# Side-chain swaps in a nanobody against YlxQ

The target was the putative ribosomal protein YlxQ from Eubacteriales: MENRKKVQSMIGMAYKAGRVISGEDPVRFALKKNNIKLLIIAEDASENTKKRFINSAVYYHIPYFIYMTKEELSISLGQKIRSIAGITDEGFSDYLISLLNKY

The starting binder was a 123-residue nanobody (VHH): DVQLVESGGGLVQPGGSLRLSCAASGFTSSIKAMGWFRQAPGKEREFIGAIVLALDDTFYAVSVKGRFTISRDNSKNTLYLQMNSLRPEDTAVYYCAAQNRTGGFYANFFDYWGQGTLVTVSS

Here is the predicted structure of the unmutated complex.
């Protein structure tokens, strides 16, 4: 899907710019500090992981999307396989939301 | 297509309870979540709570957690909002909504909306 590759590329650009936190514990900690502007939850994350991070996103008023597999995300995250990625920059977040909400 | 119809709104005293219903028709497999929003005069629509269908689990805004409960009757395609310990600040038009994807519980992420039912909490 063309839009899916756009999302993957944009997350990769945010990662290179130092604007992505990934992994369950780092993201959980960053959410408490109000540093996350958008949360991406992998499609193949466990149900418990999805429920936990959706709950956190609702609590902290953070937009989230369940999108891409852990493997697809790894391309954007320097080949790190993660269930969760958090975008820390408002600009990257807004653009990604515009792509994700239209799909 | 998808149609949502709310009912059960009305006038209630502080501390009272109401149960809202949302009858859904035209439901498709593309619907991923259903939920409730409310809008007080002059304010933006506020998320109340939602059920994510694939997880069969509910999520609530902090302002209503512990007081409001979402449930559904799968056989009737009906979503319920049980509102307990009502306060004057709960006065609003309450909307049922549904979304095609799990993208957070922001009003602009929901694709289908009911017409709303008014809840007034006043002594």

Residues are numbered sequentially along each chain, without an antibody numbering scheme. The site on the target comprised a helix carrying E47 to Y59, a loop from H61 to P63, a strand from Y64 to I66, and the C-terminal region around I97, N101 and Y103. In the starting model, the binder's CDR2 residues L55, D57 and F59 lay against the helix. Its CDR3 ran beside the strand and reached out to the helix, loop and C-terminal region.

Every structure and effect described here came from computational prediction, and none was measured. Each round applied its swaps to the running best, beginning with the starting binder.

1. Variant D57S, in CDR2, was predicted to be strongly affinity-enhancing. The aspartate had packed against target K51 and formed a salt bridge with it, whereas serine only grazed that lysine. A salt bridge does not always repay the cost of stripping water from a charged group, which may explain the gain. D57S became part of the running best.

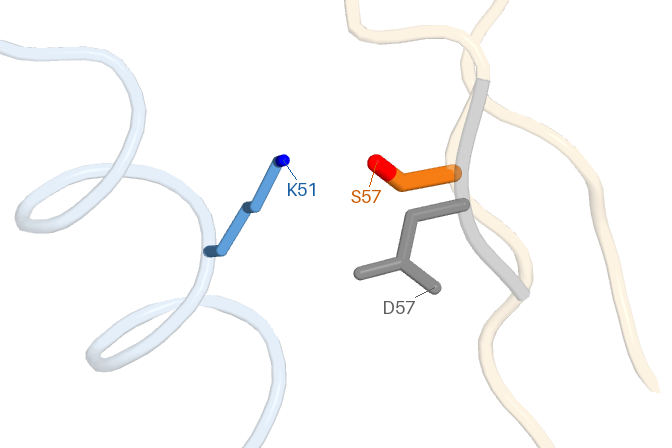
D57S beside target K51, with the old side chain in gray, the new one in orange and target residues in blue. In every panel, a dashed line is a polar contact in that particular model; the text counts only contacts that most of the models share.

2. What G104Q did, basically, was reduce predicted binding sharply. This CDR3 glycine had made a backbone-to-backbone hydrogen bond with target Y64, and with glutamine the binder could not be placed reliably. Such a close approach to the strand may leave no room for a side chain. G104 was kept.

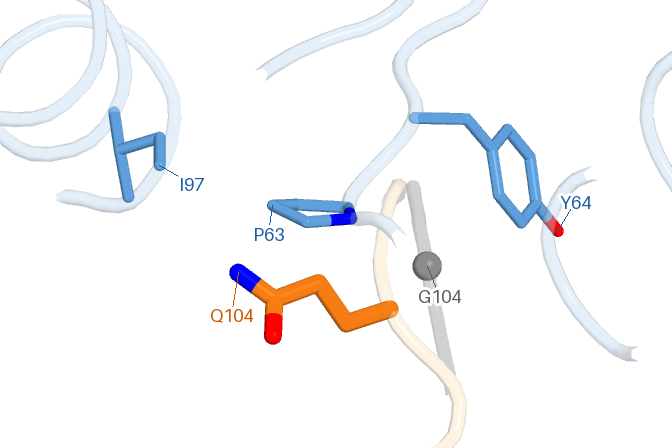
G104Q with target P63, Y64 and I97.

3. For F109I, the computed call was that binding went far down. The CDR3 phenylalanine had rested on target P63, F65, I97 and N101, while isoleucine only brushed N101. Binder N108 also lost its backbone hydrogen bond to target N101. The smaller, branched side chain probably could not span this largely hydrophobic patch, and F109 stayed.

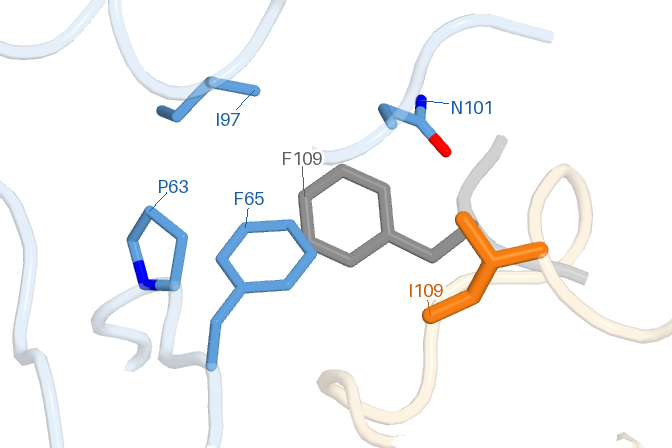
F109I with target P63, F65, I97 and N101.

4. Variant S57L was predicted to be affinity-lowering. Leucine packed against target K51 more fully than serine had, but other contacts shifted. Binder F59 traded target K51 for V58, binder V62 left target Y59, and binder F105 left target I54. The added bulk seemed to disturb the fit along the helix, and S57 was retained.

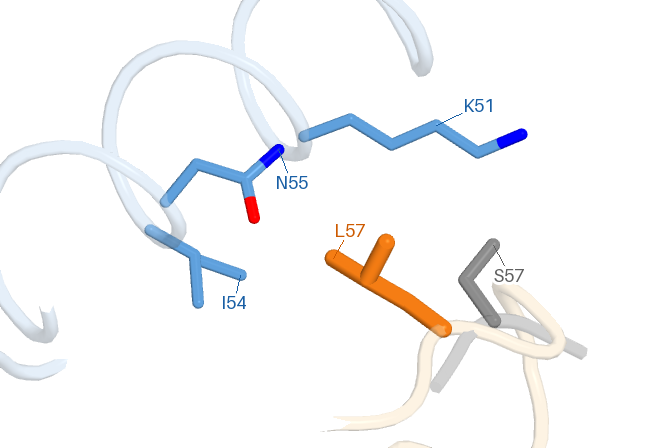
S57L with target K51, I54 and N55.

5. What Y106F did was boost predicted binding. The CDR3 tyrosine had hydrogen-bonded to the backbone of target H61 and I62 while leaning on I62 and P63. Phenylalanine gave up those bonds and packed along H61, I62 and P63. The hydroxyl may have cost more to bury than its bonds returned. Y106F joined the running best.

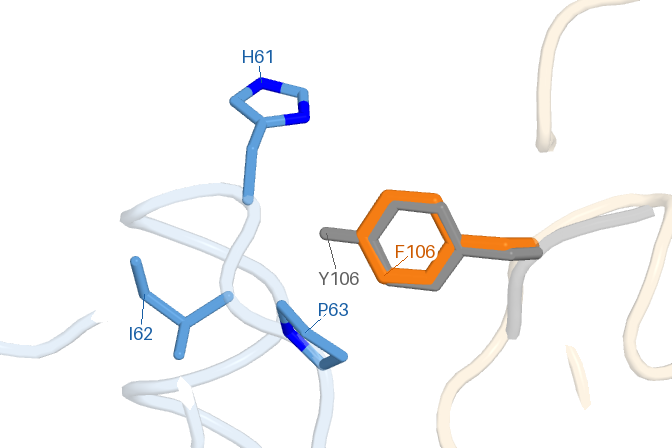
Y106F with target H61, I62 and P63.

6. For S57E with T102L, the call was that predicted binding went down. Glutamate replaced the hydrogen bond that serine now made to target K51 with a salt bridge. In CDR3, leucine, like threonine, packed on target I66 and bonded to its backbone, doing so through its own main chain. Binder L55, F105 and F106 lost their packing on target K51, Y64 and H61, respectively. Neither swap could be blamed alone, although the result echoed the earlier disadvantage of an acid at position 57. Both were dropped.

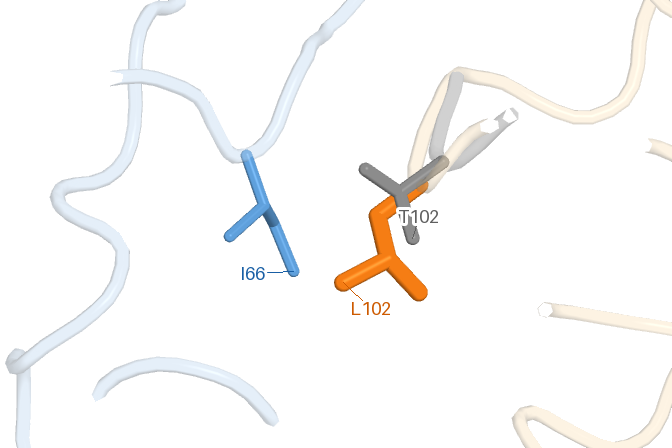
T102L with target I66.

7. Variant G104V was predicted to be strongly affinity-lowering. Where glycine had paired with the backbone of target Y64, valine left no dependable binding arrangement. With a polar and a hydrophobic replacement faring alike, the likely requirement was glycine's tiny size or its backbone freedom. The running best was unchanged.

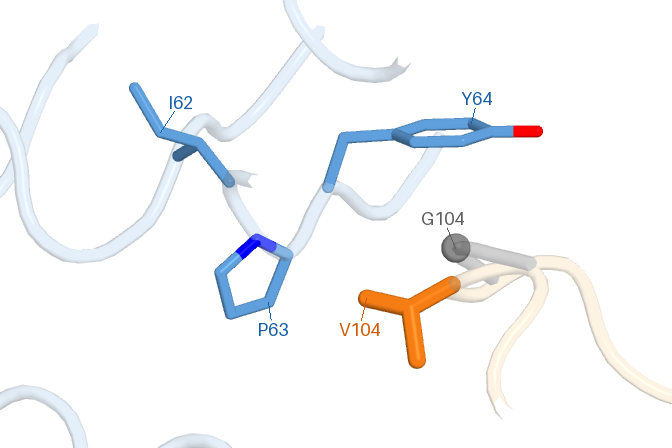
G104V with target I62, P63 and Y64.

8. What L55V did, in essence, was reduce expected binding. Both leucine and valine at this CDR2 position lay against target E47, K50 and K51, so the contacts did not explain the loss. Leucine's longer reach might better cover the hydrocarbon stems of those charged residues. L55 stayed.

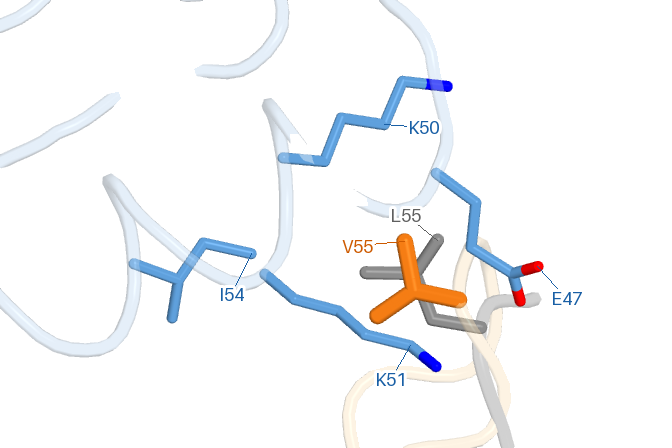
L55V with target E47, K50, K51 and I54.

9. The call for F105A was a steep fall in predicted binding. The CDR3 ring had bridged I54 and V58 on the target helix and Y64 on the strand. Once it was cut back to a methyl group, the model found no convincing placement for the binder, suggesting that the ring served as a hydrophobic anchor. F105 was kept.

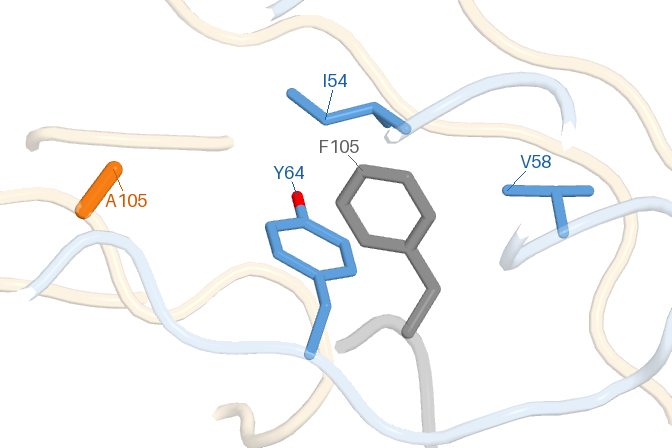
F105A laid onto the earlier design's pose, with target I54, V58 and Y64.

10. The variant combining G103A and N108R, both in CDR3, was predicted to be affinity-enhancing. Alanine kept the backbone hydrogen bond to target Y64 and added packing on target F65. Arginine preserved the backbone bond to target N101, while binder F105 lost its contact with target Y64. The new methyl contact was a plausible contributor, but the swaps were not tested separately. Both entered the running best.

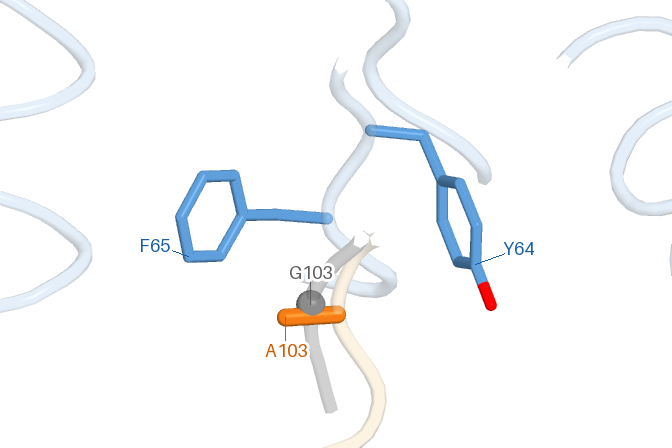
G103A with target Y64 and F65.

11. What T102D did was raise predicted binding. Aspartate retained both the main-chain hydrogen bond and the packing that threonine had with target I66. Next door, binder R101 moved its packing from target F65 to target N101. The acid may have helped position that part of CDR3, though its own contacts offered no explanation. T102D was carried forward.

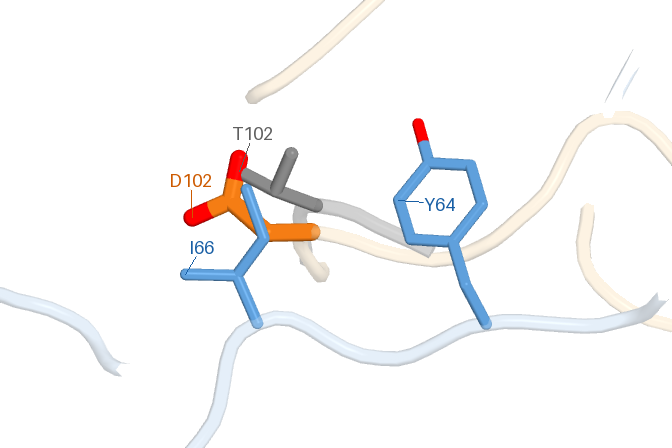
T102D with target Y64 and I66.

12. For L55K with R108I, the computed call was that binding went far down. The binder adopted a different pose, in which its residue 55 left target E47, K50 and K51 for V58 and H61. Binder I108 kept the backbone bond to target N101 and settled on P63, F65 and I97, the patch that binder F109 covered in the running best. Repulsion between lysines or competition for that patch could have driven the shift. Neither swap was kept.

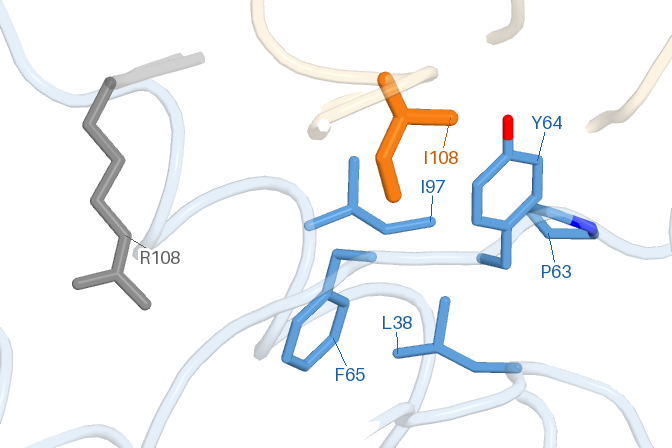
R108I with target L38, P63, Y64, F65 and I97, with the old binder laid onto the new pose.

13. Variant L55D was predicted to be affinity-lowering. Leucine's packing on target E47, K50 and K51 disappeared, and the aspartate sat near the like charge of E47. Lost nonpolar contact and repulsion probably outweighed any attraction to the nearby lysines. The running best kept L55.

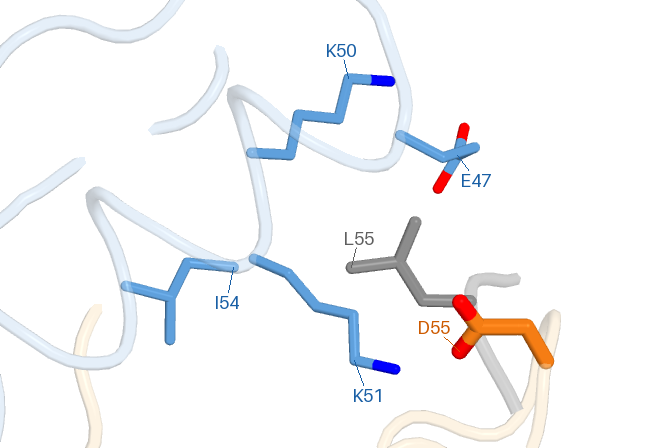
L55D with target E47, K50, K51 and I54.

14. What D102L did, basically, was weaken modelled binding. Leucine made the same backbone hydrogen bond and packing contact with target I66 as aspartate, leaving the decline unexplained. A greasier side chain was evidently no automatic benefit, even beside an isoleucine. D102 remained.

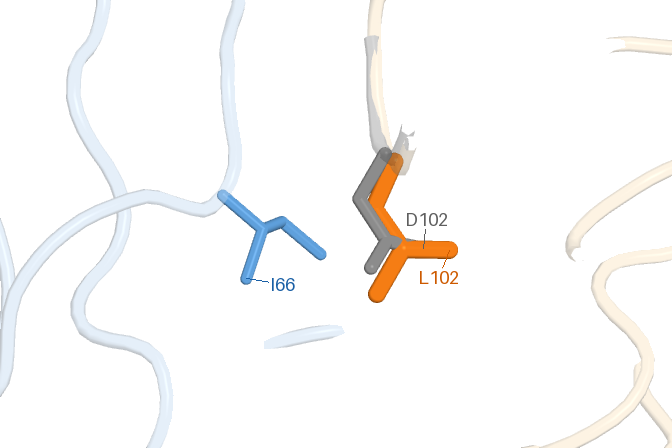
D102L with target I66.

15. For F59Q with A103I, the call was a large drop in predicted binding. Binder F59 had covered target K51, I54 and N55, and binder A103 had fitted against the strand at target Y64 and F65. The double variant gave no trustworthy pose. Loss of the ring, crowding at the strand or both could have been responsible, and the pair was discarded.

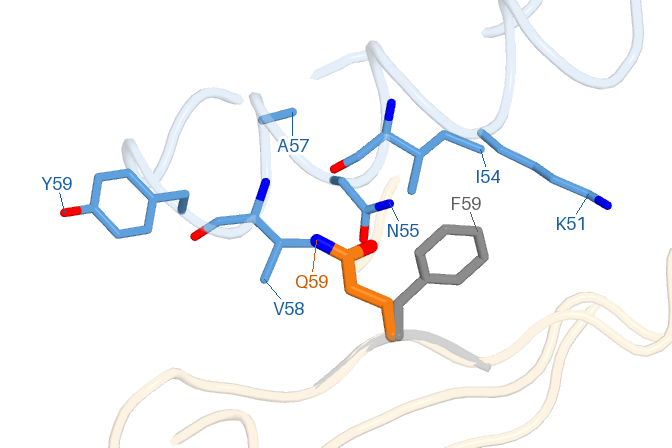
F59Q laid onto the earlier design's pose, with target K51, I54, N55, A57, V58 and Y59.

16. Variant R101T was predicted to be strongly affinity-lowering. The CDR3 arginine had both hydrogen-bonded to and packed against target N101, whereas threonine made no lasting contact with the target. It was probably too short to cross the gap, and it also lacked the positive charge. R101 stayed.

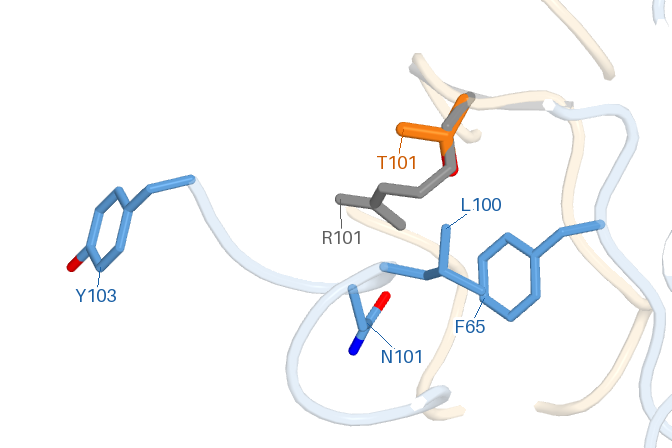
R101T with target F65, L100, N101 and Y103.

17. What F106D did was leave predicted binding about as it was. Phenylalanine's packing along target H61, I62 and P63 dwindled to a glancing contact between aspartate and P63, so the contacts did not account for the tolerance. The ring appeared dispensable, and the gain in round 5 may have owed more to removing tyrosine's hydroxyl than to extra packing. The running best retained F106.

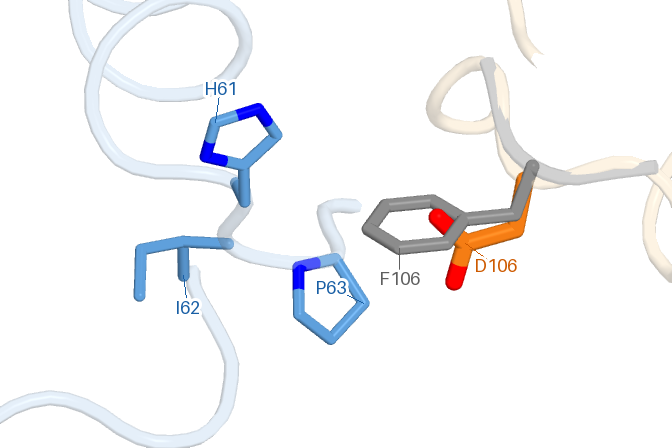
F106D with target H61, I62 and P63.

18. For N100Y with R101K, the call was that predicted binding stayed roughly flat. Binder N100, in CDR3, had only skimmed target Y103, and the tyrosine replacing it found no consistent partner. Lysine reproduced arginine's hydrogen bond and packing with target N101. That fitted a need for a long, positive side chain at binder position 101, although the paired swaps could have offset each other. Neither was adopted.

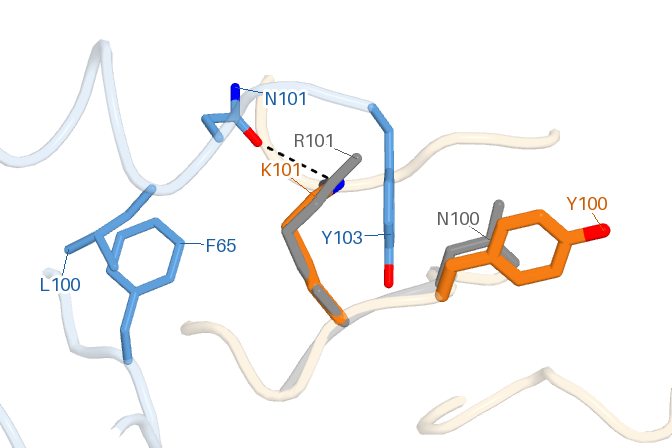
R101K and N100Y with target F65, L100, N101 and Y103.

The overall best was the design from round 11, carrying D57S, T102D, G103A, Y106F and N108R. It was predicted to bind far better than the starting nanobody, and its interface was modelled with confidence.

Its sequence was: DVQLVESGGGLVQPGGSLRLSCAASGFTSSIKAMGWFRQAPGKEREFIGAIVLALDSTFYAVSVKGRFTISRDNSKNTLYLQMNSLRPEDTAVYYCAAQNRDAGFFARFFDYWGQGTLVTVSS

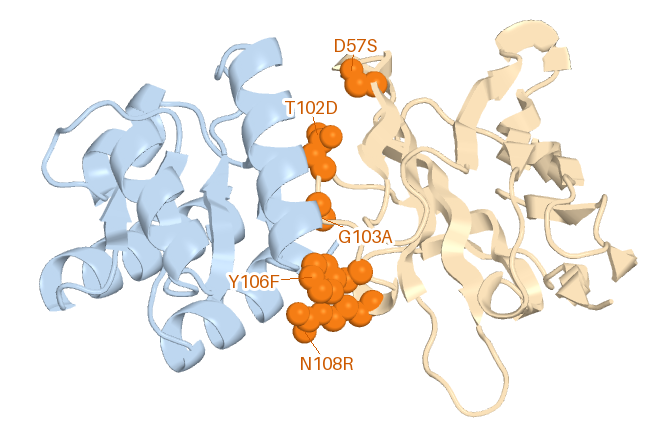
The whole final complex, with the target in pale blue, the binder in pale orange and the side chains that differ from the start as orange spheres.

Against this target, the predictions favored a CDR3 held to the Y64 to I66 strand by backbone hydrogen bonds from binder positions 102 to 104. Position 104 needed glycine, and aspartate did best of the residues tried at 102. Aromatic side chains carried the neighboring hydrophobic contacts, with binder F105 on target I54 and V58, and binder F109 on target P63, F65, I97 and N101. Binder position 101 favored a long, basic residue that could reach target N101. Binder A103 and R108 were favored as a pair, while position 106 accepted phenylalanine or aspartate about equally.

Along the target helix, the predictions favored leucine at binder position 55 and a small, neutral serine at 57, both beside target K51. Binder F59 and the framework residues F47 and V62 completed that face, though their individual contributions were not isolated. The changes to avoid were adding a side chain at binder position 104, removing the ring at 105 or 109, shortening 101, placing a shorter or charged residue at 55, and putting bulk or an acid at 57, even where the acid offered a salt bridge.